# A nanobody against a phage ABA sandwich domain protein

The starting design is a 113-residue nanobody that the model cannot place on its target with any confidence. That target is a phage ABA sandwich domain-containing protein from Sinorhizobium terangae, or possibly one domain of it. All structures and outcomes here are computed predictions, plausible but not verified by experiment.

Target: MSIDVLINELKGLKEGDRGVDRKIARQLGWKRHVENRGTNQNGQPIEKVKWIGAEDGKLPLFTDSLDAAFGLVRIVTGFRLGGVSWGNGEFRAVIGEGLYCTGATPAIALCIAAMTAKRGEDQDEE

Starting nanobody: EVQLVESGGGVVQPGGSLRLSCVASRITSKIFIMAWYRQTPGNQRDWLATIYYSGYAQYADSVKGRFTVSRDNAKNTVYLQMNSLRPEDTALYYCRDFDNDYWGQGTLVTVSS

Co-folded model of the target and the binder:
Amino acid sequence: MSIDVLINELKGLKEGDRGVDRKIARQLGWKRHVENRGTNQNGQPIEKVKWIGAEDGKLPLFTDSLDAAFGLVRIVTGFRLGGVSWGNGEFRAVIGEGLYCTGATPAIALCIAAMTAKRGEDQDEE
Amino acid sequence: EVQLVESGGGVVQPGGSLRLSCVASRITSKIFIMAWYRQTPGNQRDWLATIYYSGYAQYADSVKGRFTVSRDNAKNTVYLQMNSLRPEDTALYYCRDFDNDYWGQGTLVTVSS
């Protein structure tokens, strides 16, 4: 999935979305792995999802948690100068000299800013 | 196709320091995630550290505080500064392009008195 499609999807969110969180993780190069951990008392398999790349193996709540969204900004930008602001029911984020990015929540705005910054970095290598 | 070449390995006494380098060539796009691993004979490669293009770094508990990873994006080079080396750090050290699963050939570090 292209990063432009992901950024547009983020701009359309009204609240956090785990499907979008997975797409963000894939943009970071993280890989989803399923481990079989035996069976429960009902004979059903116990499966554990581990995200290879994530520090604790767990998919962060990028679009729903402000802490996770700041973590994403740190990963992508090294936590350069930036900010998030709000007013009139809107949230905006900026990183460095980039454009202001509007999202439905502060976490979503930060995710948009982080992915926009990553897109700019990818294009500069051409 | 990306080529990774590690260097800087050698023989050092316990408590000593070494700086490893990993130079990437034949690059068609930036390498977003680079990682360092090490391997002893008969064992799997152990993850040591990861560094993102941004400079953000993560470390295995076994090397936190002793090893530092850094990168110079203009030179397509990643470094591993190893301090306070111990005999158990003796291994073949690899860098890895995590996204595309490319590996270098490895550089040998021997820590012995």

Residues are numbered sequentially along each chain, without an antibody numbering scheme.

## The three binding loops

The first mutant combines Ile31→Leu in the binder's CDR1, Tyr52→Glu in CDR2 and Phe98→Gln in CDR3. None of the old residues has a contact we can trust. Taken together, the mutations appear to disfavor predicted binding. The placement stays uncertain, and we cannot assign blame among the three.

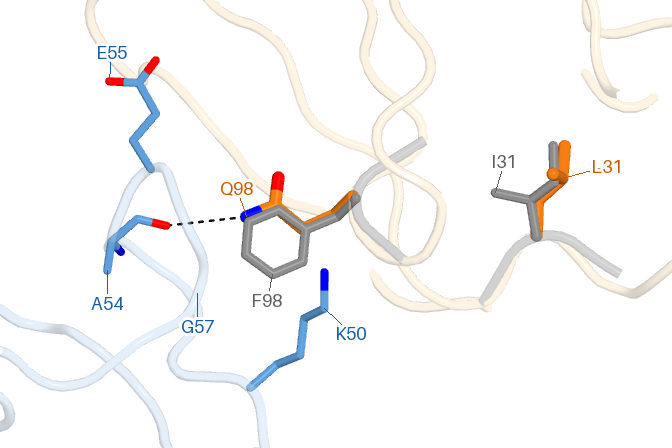
Phe98→Gln and Ile31→Leu near target Lys50, Ala54, Glu55 and Gly57, with the old binder laid onto the new pose, old side chains gray, new ones orange and target residues blue. Throughout, dashed lines are the polar contacts of just the one model drawn; the text goes by what most predictions agree on, which may be fewer bonds.

Next comes Tyr53→Leu in CDR2, where the tyrosine likewise has no dependable partner. For this variant, we'd expect binding to be about on par with the starting design's. The leucine lies against target Glu121, but that brings no evident advantage, and the start remains the running best.

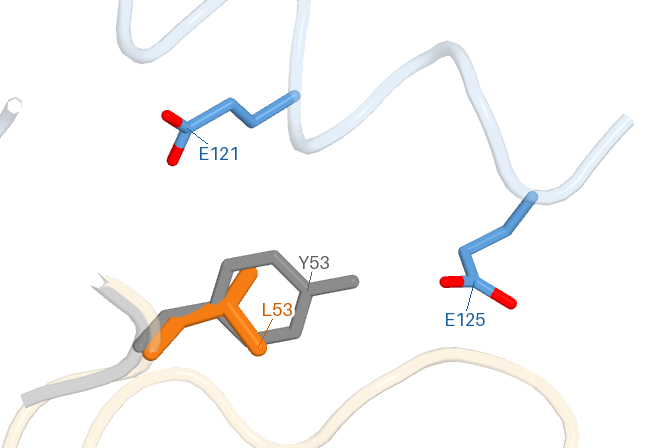
Tyr53→Leu, with target Glu121 and Glu125.

Phe98→Leu replaces a CDR3 ring whose position on the target is still undefined. The binder bearing it is predicted to engage the target more tightly than the running best does. Leu98 rests on Ile52, in a target strand, and this meeting of aliphatic side chains may help the nanobody settle. The mutation is carried forward.

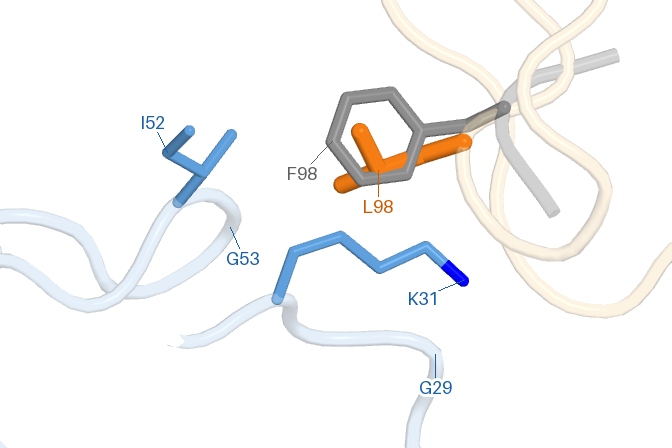
Phe98→Leu, with target Gly29, Lys31, Ile52 and Gly53.

## Around target Ile52 and the Gly29–Trp30 loop

Arg96→Gly removes a CDR3 side chain that only grazes target Ile52. In silico, it should lower affinity for the target. The docking becomes uncertain again, which so faint a contact hardly explains. Perhaps the arginine supports CDR3, or glycine leaves the loop too flexible.

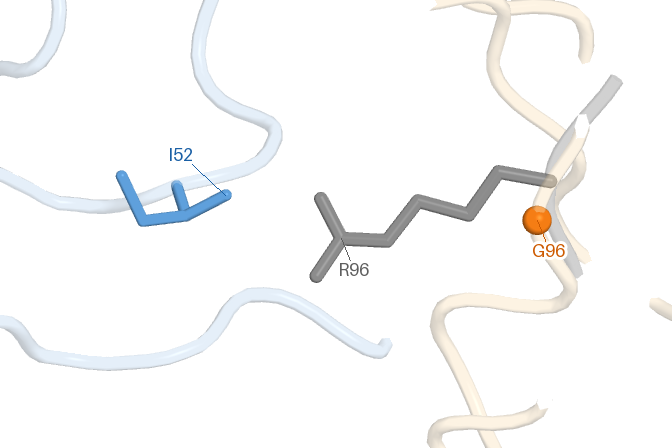
Arg96→Gly, with target Ile52.

Ile33→Val trims a CDR1 residue that brushes target Leu28, Gly29 and Trp30. Taken on its own, it appears to disfavor predicted binding. Valine no longer reaches Trp30, binder Lys30 loses its hold on target Glu121, and binder Asp99 loses a backbone hydrogen bond to target Lys31. Framework Trp47 picks up target Ile52 and Gly53, but binder Arg96 approaches the like charge of target Lys31. The cost probably comes from this wider rearrangement.

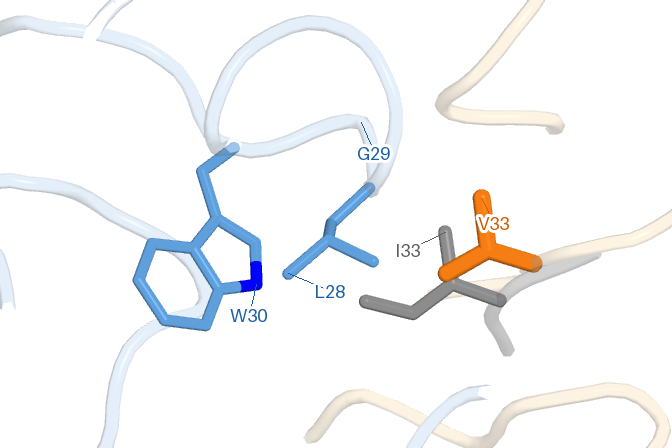
Ile33→Val, with target Leu28, Gly29 and Trp30.

## CDR2 and its neighbors

Tyr52→Gln changes a binder residue that hydrogen-bonds to target Trp30 and leans on Ile75, in a target helix. We'd expect this variant's binding to be far weaker than the running best's. No reliable placement survives. Glutamine can form hydrogen bonds, but presumably cannot do so here while also covering Ile75 as the ring does.

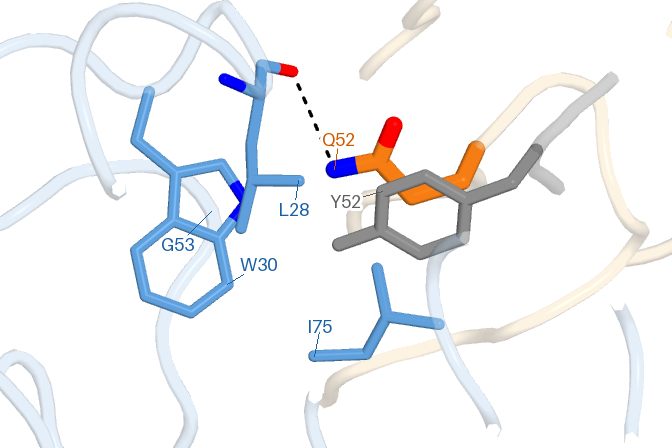
Tyr52→Gln, with target Leu28, Trp30, Gly53 and Ile75.

Tyr53→Leu now returns on the Leu98 background, where the tyrosine just skims target Glu121. This binder is predicted to engage the target more tightly than the running best does, and it takes over that role. Leucine also only skims Glu121, and binder Lys30 loses its hydrogen bond and packing there, so the contacts do not explain the gain. A mutation that was neutral earlier can evidently matter once another loop has changed.

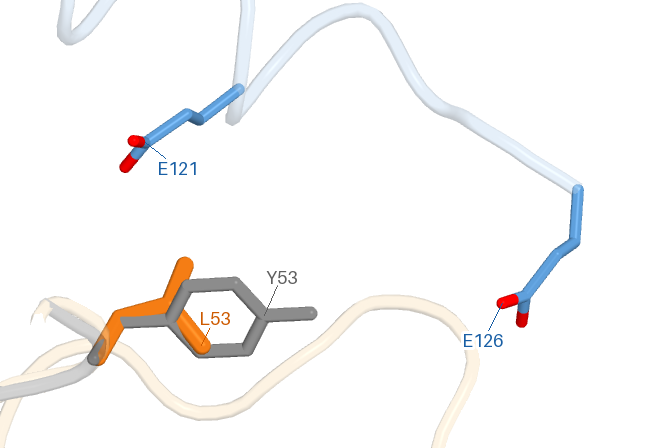
Tyr53→Leu, with target Glu121 and Glu126.

Over in CDR3, Asp99→Val replaces a residue that sits against target Gly29 and makes a backbone hydrogen bond to target Lys31. In silico, it should lower affinity sharply. The model can no longer dock the binder convincingly. Valine has the same backbone groups, so its branching close to the main chain may disturb the local fit.

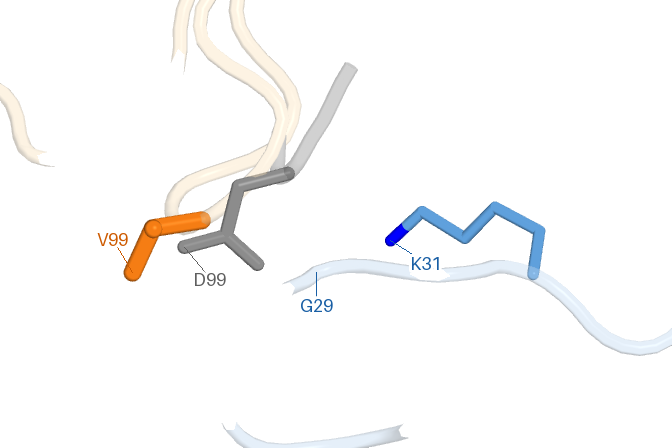
Asp99→Val, with target Gly29 and Lys31.

Leu53→Asp puts a charge where the binder's leucine lightly touches target Glu121. Taken on its own, it appears to disfavor predicted binding strongly. The binder's position becomes uncertain, and repulsion between the new carboxylate and Glu121 is a likely cause.

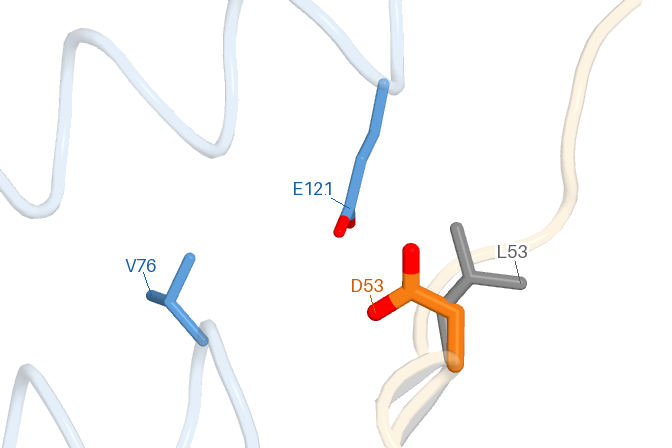
Leu53→Asp laid onto the earlier design's pose, with target Val76 and Glu121.

Tyr52→Arg exchanges the ring that links target Trp30 and Ile75 for a long, charged side chain. We'd expect binding to be much weaker than the running best's. There is no trustworthy complex to inspect, but a flexible cation seems poorly suited to the space between two largely nonpolar residues.

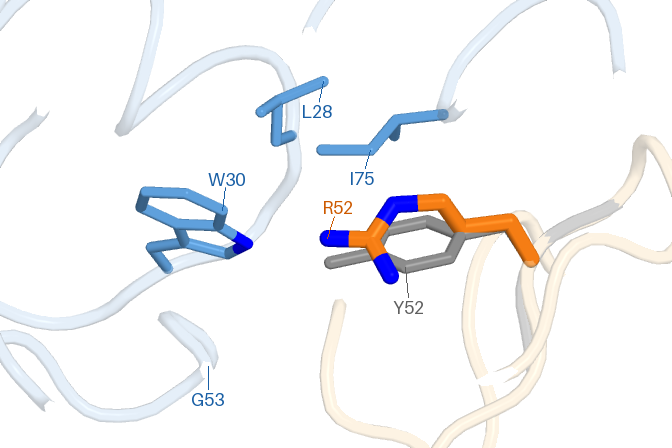
Tyr52→Arg laid onto the earlier design's pose, with target Leu28, Trp30, Gly53 and Ile75.

## The surface around target Leu28 and Trp30

Leu98→Thr shortens the CDR3 side chain resting on target Ile52. This binder is predicted to engage the target far less tightly than the running best does. The nanobody shifts, and Thr98 ends up against target Gly29. Binder Ile33 gains target Leu28, and Trp47 gains target Ile52 and Gly53. However, binder Phe32 leaves Leu28, and Asp99 loses both its packing and its backbone hydrogen bond. Threonine is probably too small and polar to anchor the loop.

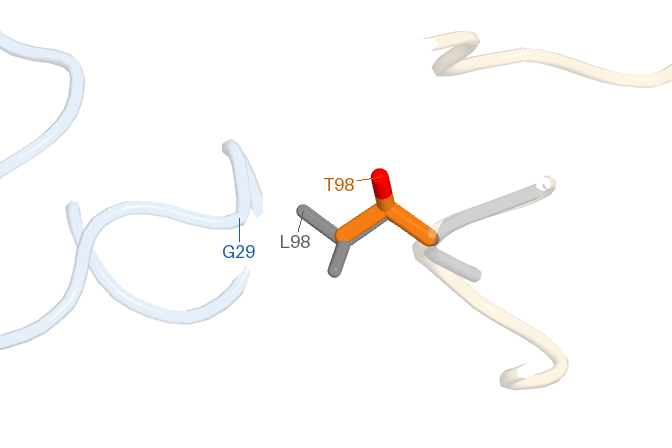
Leu98→Thr, with target Gly29 and the old binder laid onto the new pose.

Phe32→Ile alters a CDR1 residue lying against Leu28 and Lys118, both in target helices. In silico, it should lower affinity substantially. The model loses confidence in the docking. Hydrophobicity alone seems insufficient here, since isoleucine likely lacks the reach and flat face to span both partners.

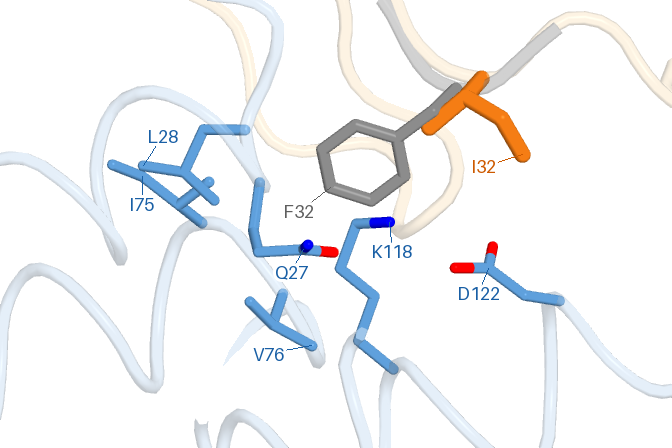
Phe32→Ile laid onto the earlier design's pose, with target Leu28, Val76 and Lys118 among the residues drawn.

Tyr52→Met offers a flexible, nonpolar chain in place of the tyrosine that bonds to target Trp30 and covers Ile75. Taken on its own, it appears to disfavor predicted binding heavily. Again the binder has no settled position. Alongside glutamine and arginine, this suggests that neither polarity nor greasiness alone replaces a rigid ring bearing a hydroxyl.

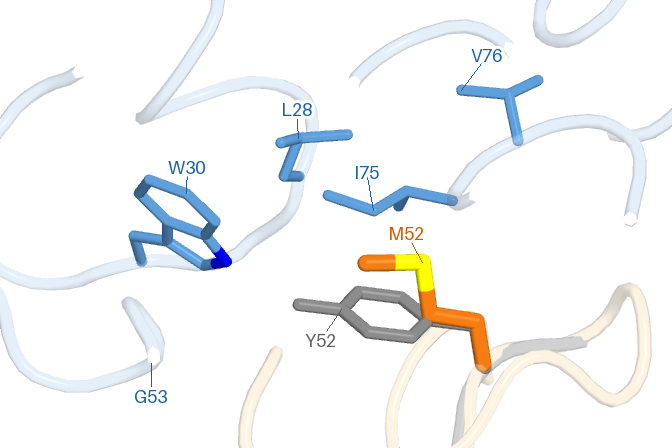
Tyr52→Met laid onto the earlier design's pose, with target Leu28, Trp30, Ile75 and Val76 among the residues drawn.

The next mutant combines Phe32→Trp, Ile33→Ala and Leu98→Phe. Beforehand, binder Phe32 contacts target Leu28 and Lys118, Ile33 brushes target Leu28 through Trp30, and Leu98 rests on target Ile52. We'd expect this variant's binding to be stronger than the running best's, and all three mutations are carried forward.

Trp32 keeps the old partners, adds target Val76 and hydrogen-bonds to the Leu28 backbone. Ala33 makes no lasting contact, while Phe98 lies across target Gly29, Trp30 and Gly53. Framework Tyr37 and Trp47 now cover target Ile52, with Trp47 also reaching Gly53, though binder Asp99 gives up its packing and backbone hydrogen bond. The small alanine may make room for the larger rings, but no single mutation can be given the credit.

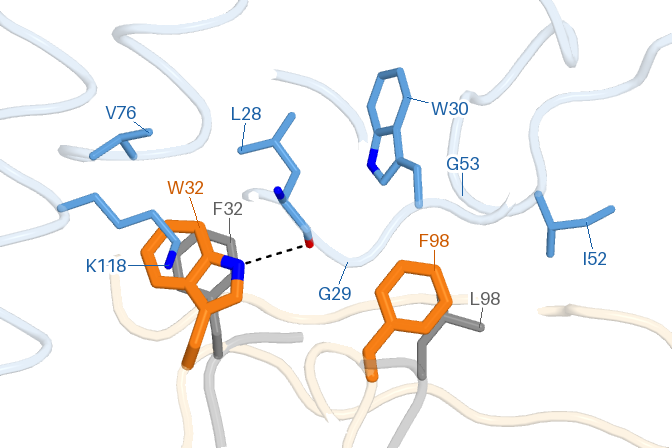
Phe32→Trp and Leu98→Phe, with target Leu28, Gly29, Trp30, Ile52, Gly53, Val76 and Lys118.

Phe98→Ala removes the ring lying over target Gly29, Trp30 and Gly53. This binder is predicted to engage the target less tightly than the running best does. Alanine only grazes Gly29, and binder Trp32 loses its hydrogen bond to target Leu28. The ring likely covers backbone left exposed by the glycines and helps hold CDR1 in register.

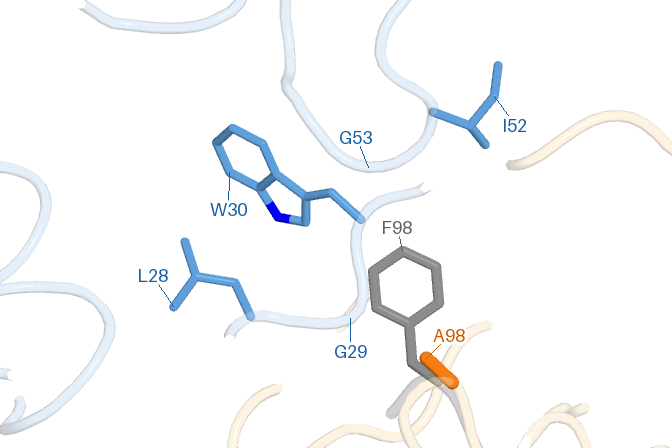
Phe98→Ala, with target Leu28, Gly29, Trp30, Ile52 and Gly53.

## CDR2 and the CDR3 edge of the interface

Ser29→Ala, Tyr52→Arg and Asp99→Thr come together in one mutant. Binder Ser29, in CDR1, has no consistent partner, Tyr52 still bridges target Trp30 and Ile75, and Asp99 lightly touches target Arg26, Gln27, Gly29 and Lys31. In silico, the combination should lower affinity greatly. Its placement is unreliable. Arg52 is the natural suspect, given its earlier showing, though this mutant cannot separate the three.

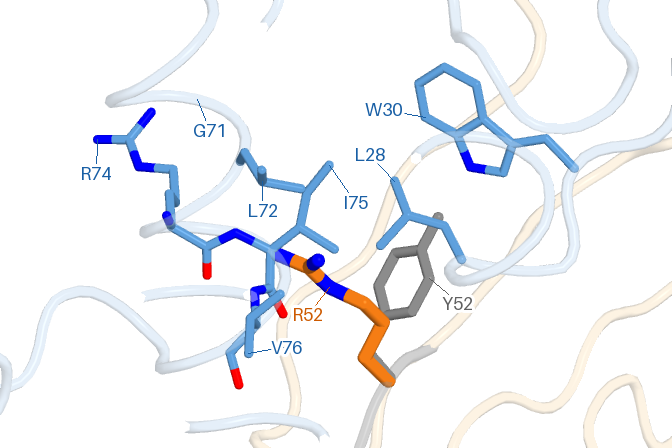
Tyr52→Arg in the triple mutant, laid onto the earlier design's pose, with target Trp30, Arg74 and Ile75 among the residues drawn.

Tyr52→Arg is then made singly on the same background, replacing the same link to target Trp30 and Ile75. Taken on its own, it appears to disfavor predicted binding severely. The docking is again unresolved, so the arginine suffices to explain the triple mutant's result, and the effects of Ala29 and Thr99 remain unknown.

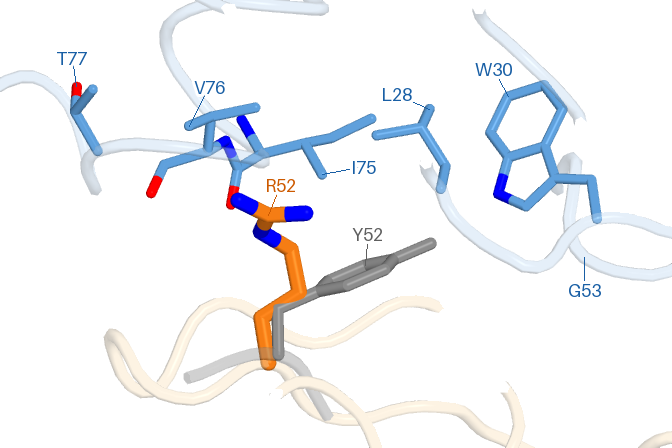
Tyr52→Arg laid onto the earlier design's pose, with target Trp30, Ile75 and Thr77 among the residues drawn.

Asp99→Met replaces the aspartate that hovers near target Arg26, Gln27, Gly29 and Lys31. We'd expect binding to be stronger than the running best's, and the mutation is kept. Methionine settles against target Gln27 and Leu28. Its long, unbranched chain probably reaches nonpolar surface that aspartate leaves uncovered. Valine was tried in a different background, where position 99 still made its backbone hydrogen bond, so the two are not directly comparable.

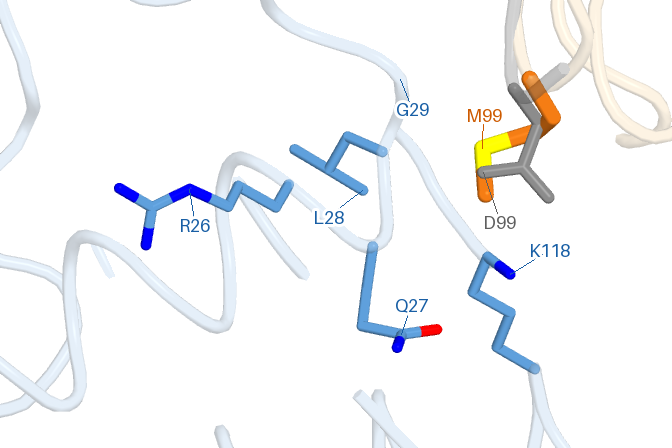
Asp99→Met, with target Arg26, Gln27, Leu28, Gly29 and Lys118.

## What the target asks of a binder

That last mutant is the best design overall, with a confidently modelled interface and far better predicted binding than the start. It carries Phe32→Trp, Ile33→Ala, Tyr53→Leu and Asp99→Met, with position 98 back at its original phenylalanine.

Final nanobody: EVQLVESGGGVVQPGGSLRLSCVASRITSKIWAMAWYRQTPGNQRDWLATIYLSGYAQYADSVKGRFTVSRDNAKNTVYLQMNSLRPEDTALYYCRDFMNDYWGQGTLVTVSS

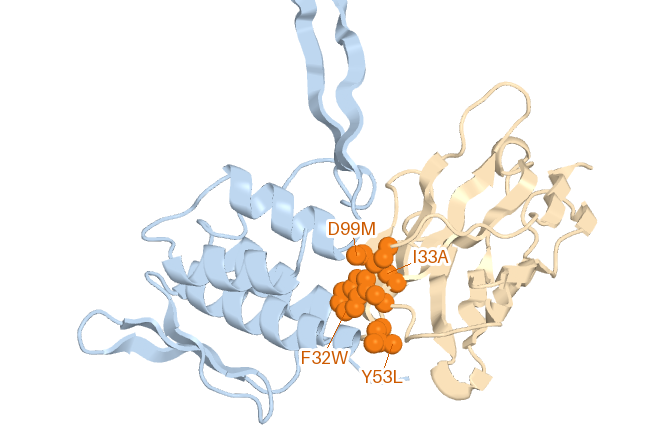
The final complex, with the target pale blue, the binder pale orange and the side chains that differ from the start as orange spheres.

The predictions favor aromatic side chains around target Leu28, Gly29 and Trp30. Binder position 52 wants tyrosine, bonding to target Trp30 and covering Ile75. Position 32 wants a ring spanning target Leu28 and Lys118, and position 98 a bulky hydrophobe, with leucine favored early and phenylalanine fitting alongside Trp32 and Ala33. At the edges, the predictions favor methionine at 99, against target Gln27 and Leu28, and an uncharged leucine at 53, beside target Glu121.

Other binder residues complete the modelled interface, though their roles are untested by mutation. Trp47 covers target Ile52 through Glu55, while Ser54, Tyr56 and Gln58 gather around target Ile75. Lys30 forms salt bridges with target Glu121 and Asp124, and Lys64 forms one with target Glu55, to which the Tyr59 backbone also hydrogen-bonds.

The predictions argue against glutamine, arginine or methionine at binder position 52, aspartate at 53, and small side chains at 98. In the backgrounds tried, they also disfavor isoleucine at 32 and valine at 33 or 99. Binder Arg96 sits near the like charge of target Lys31, yet removing its side chain altogether is predicted to weaken binding.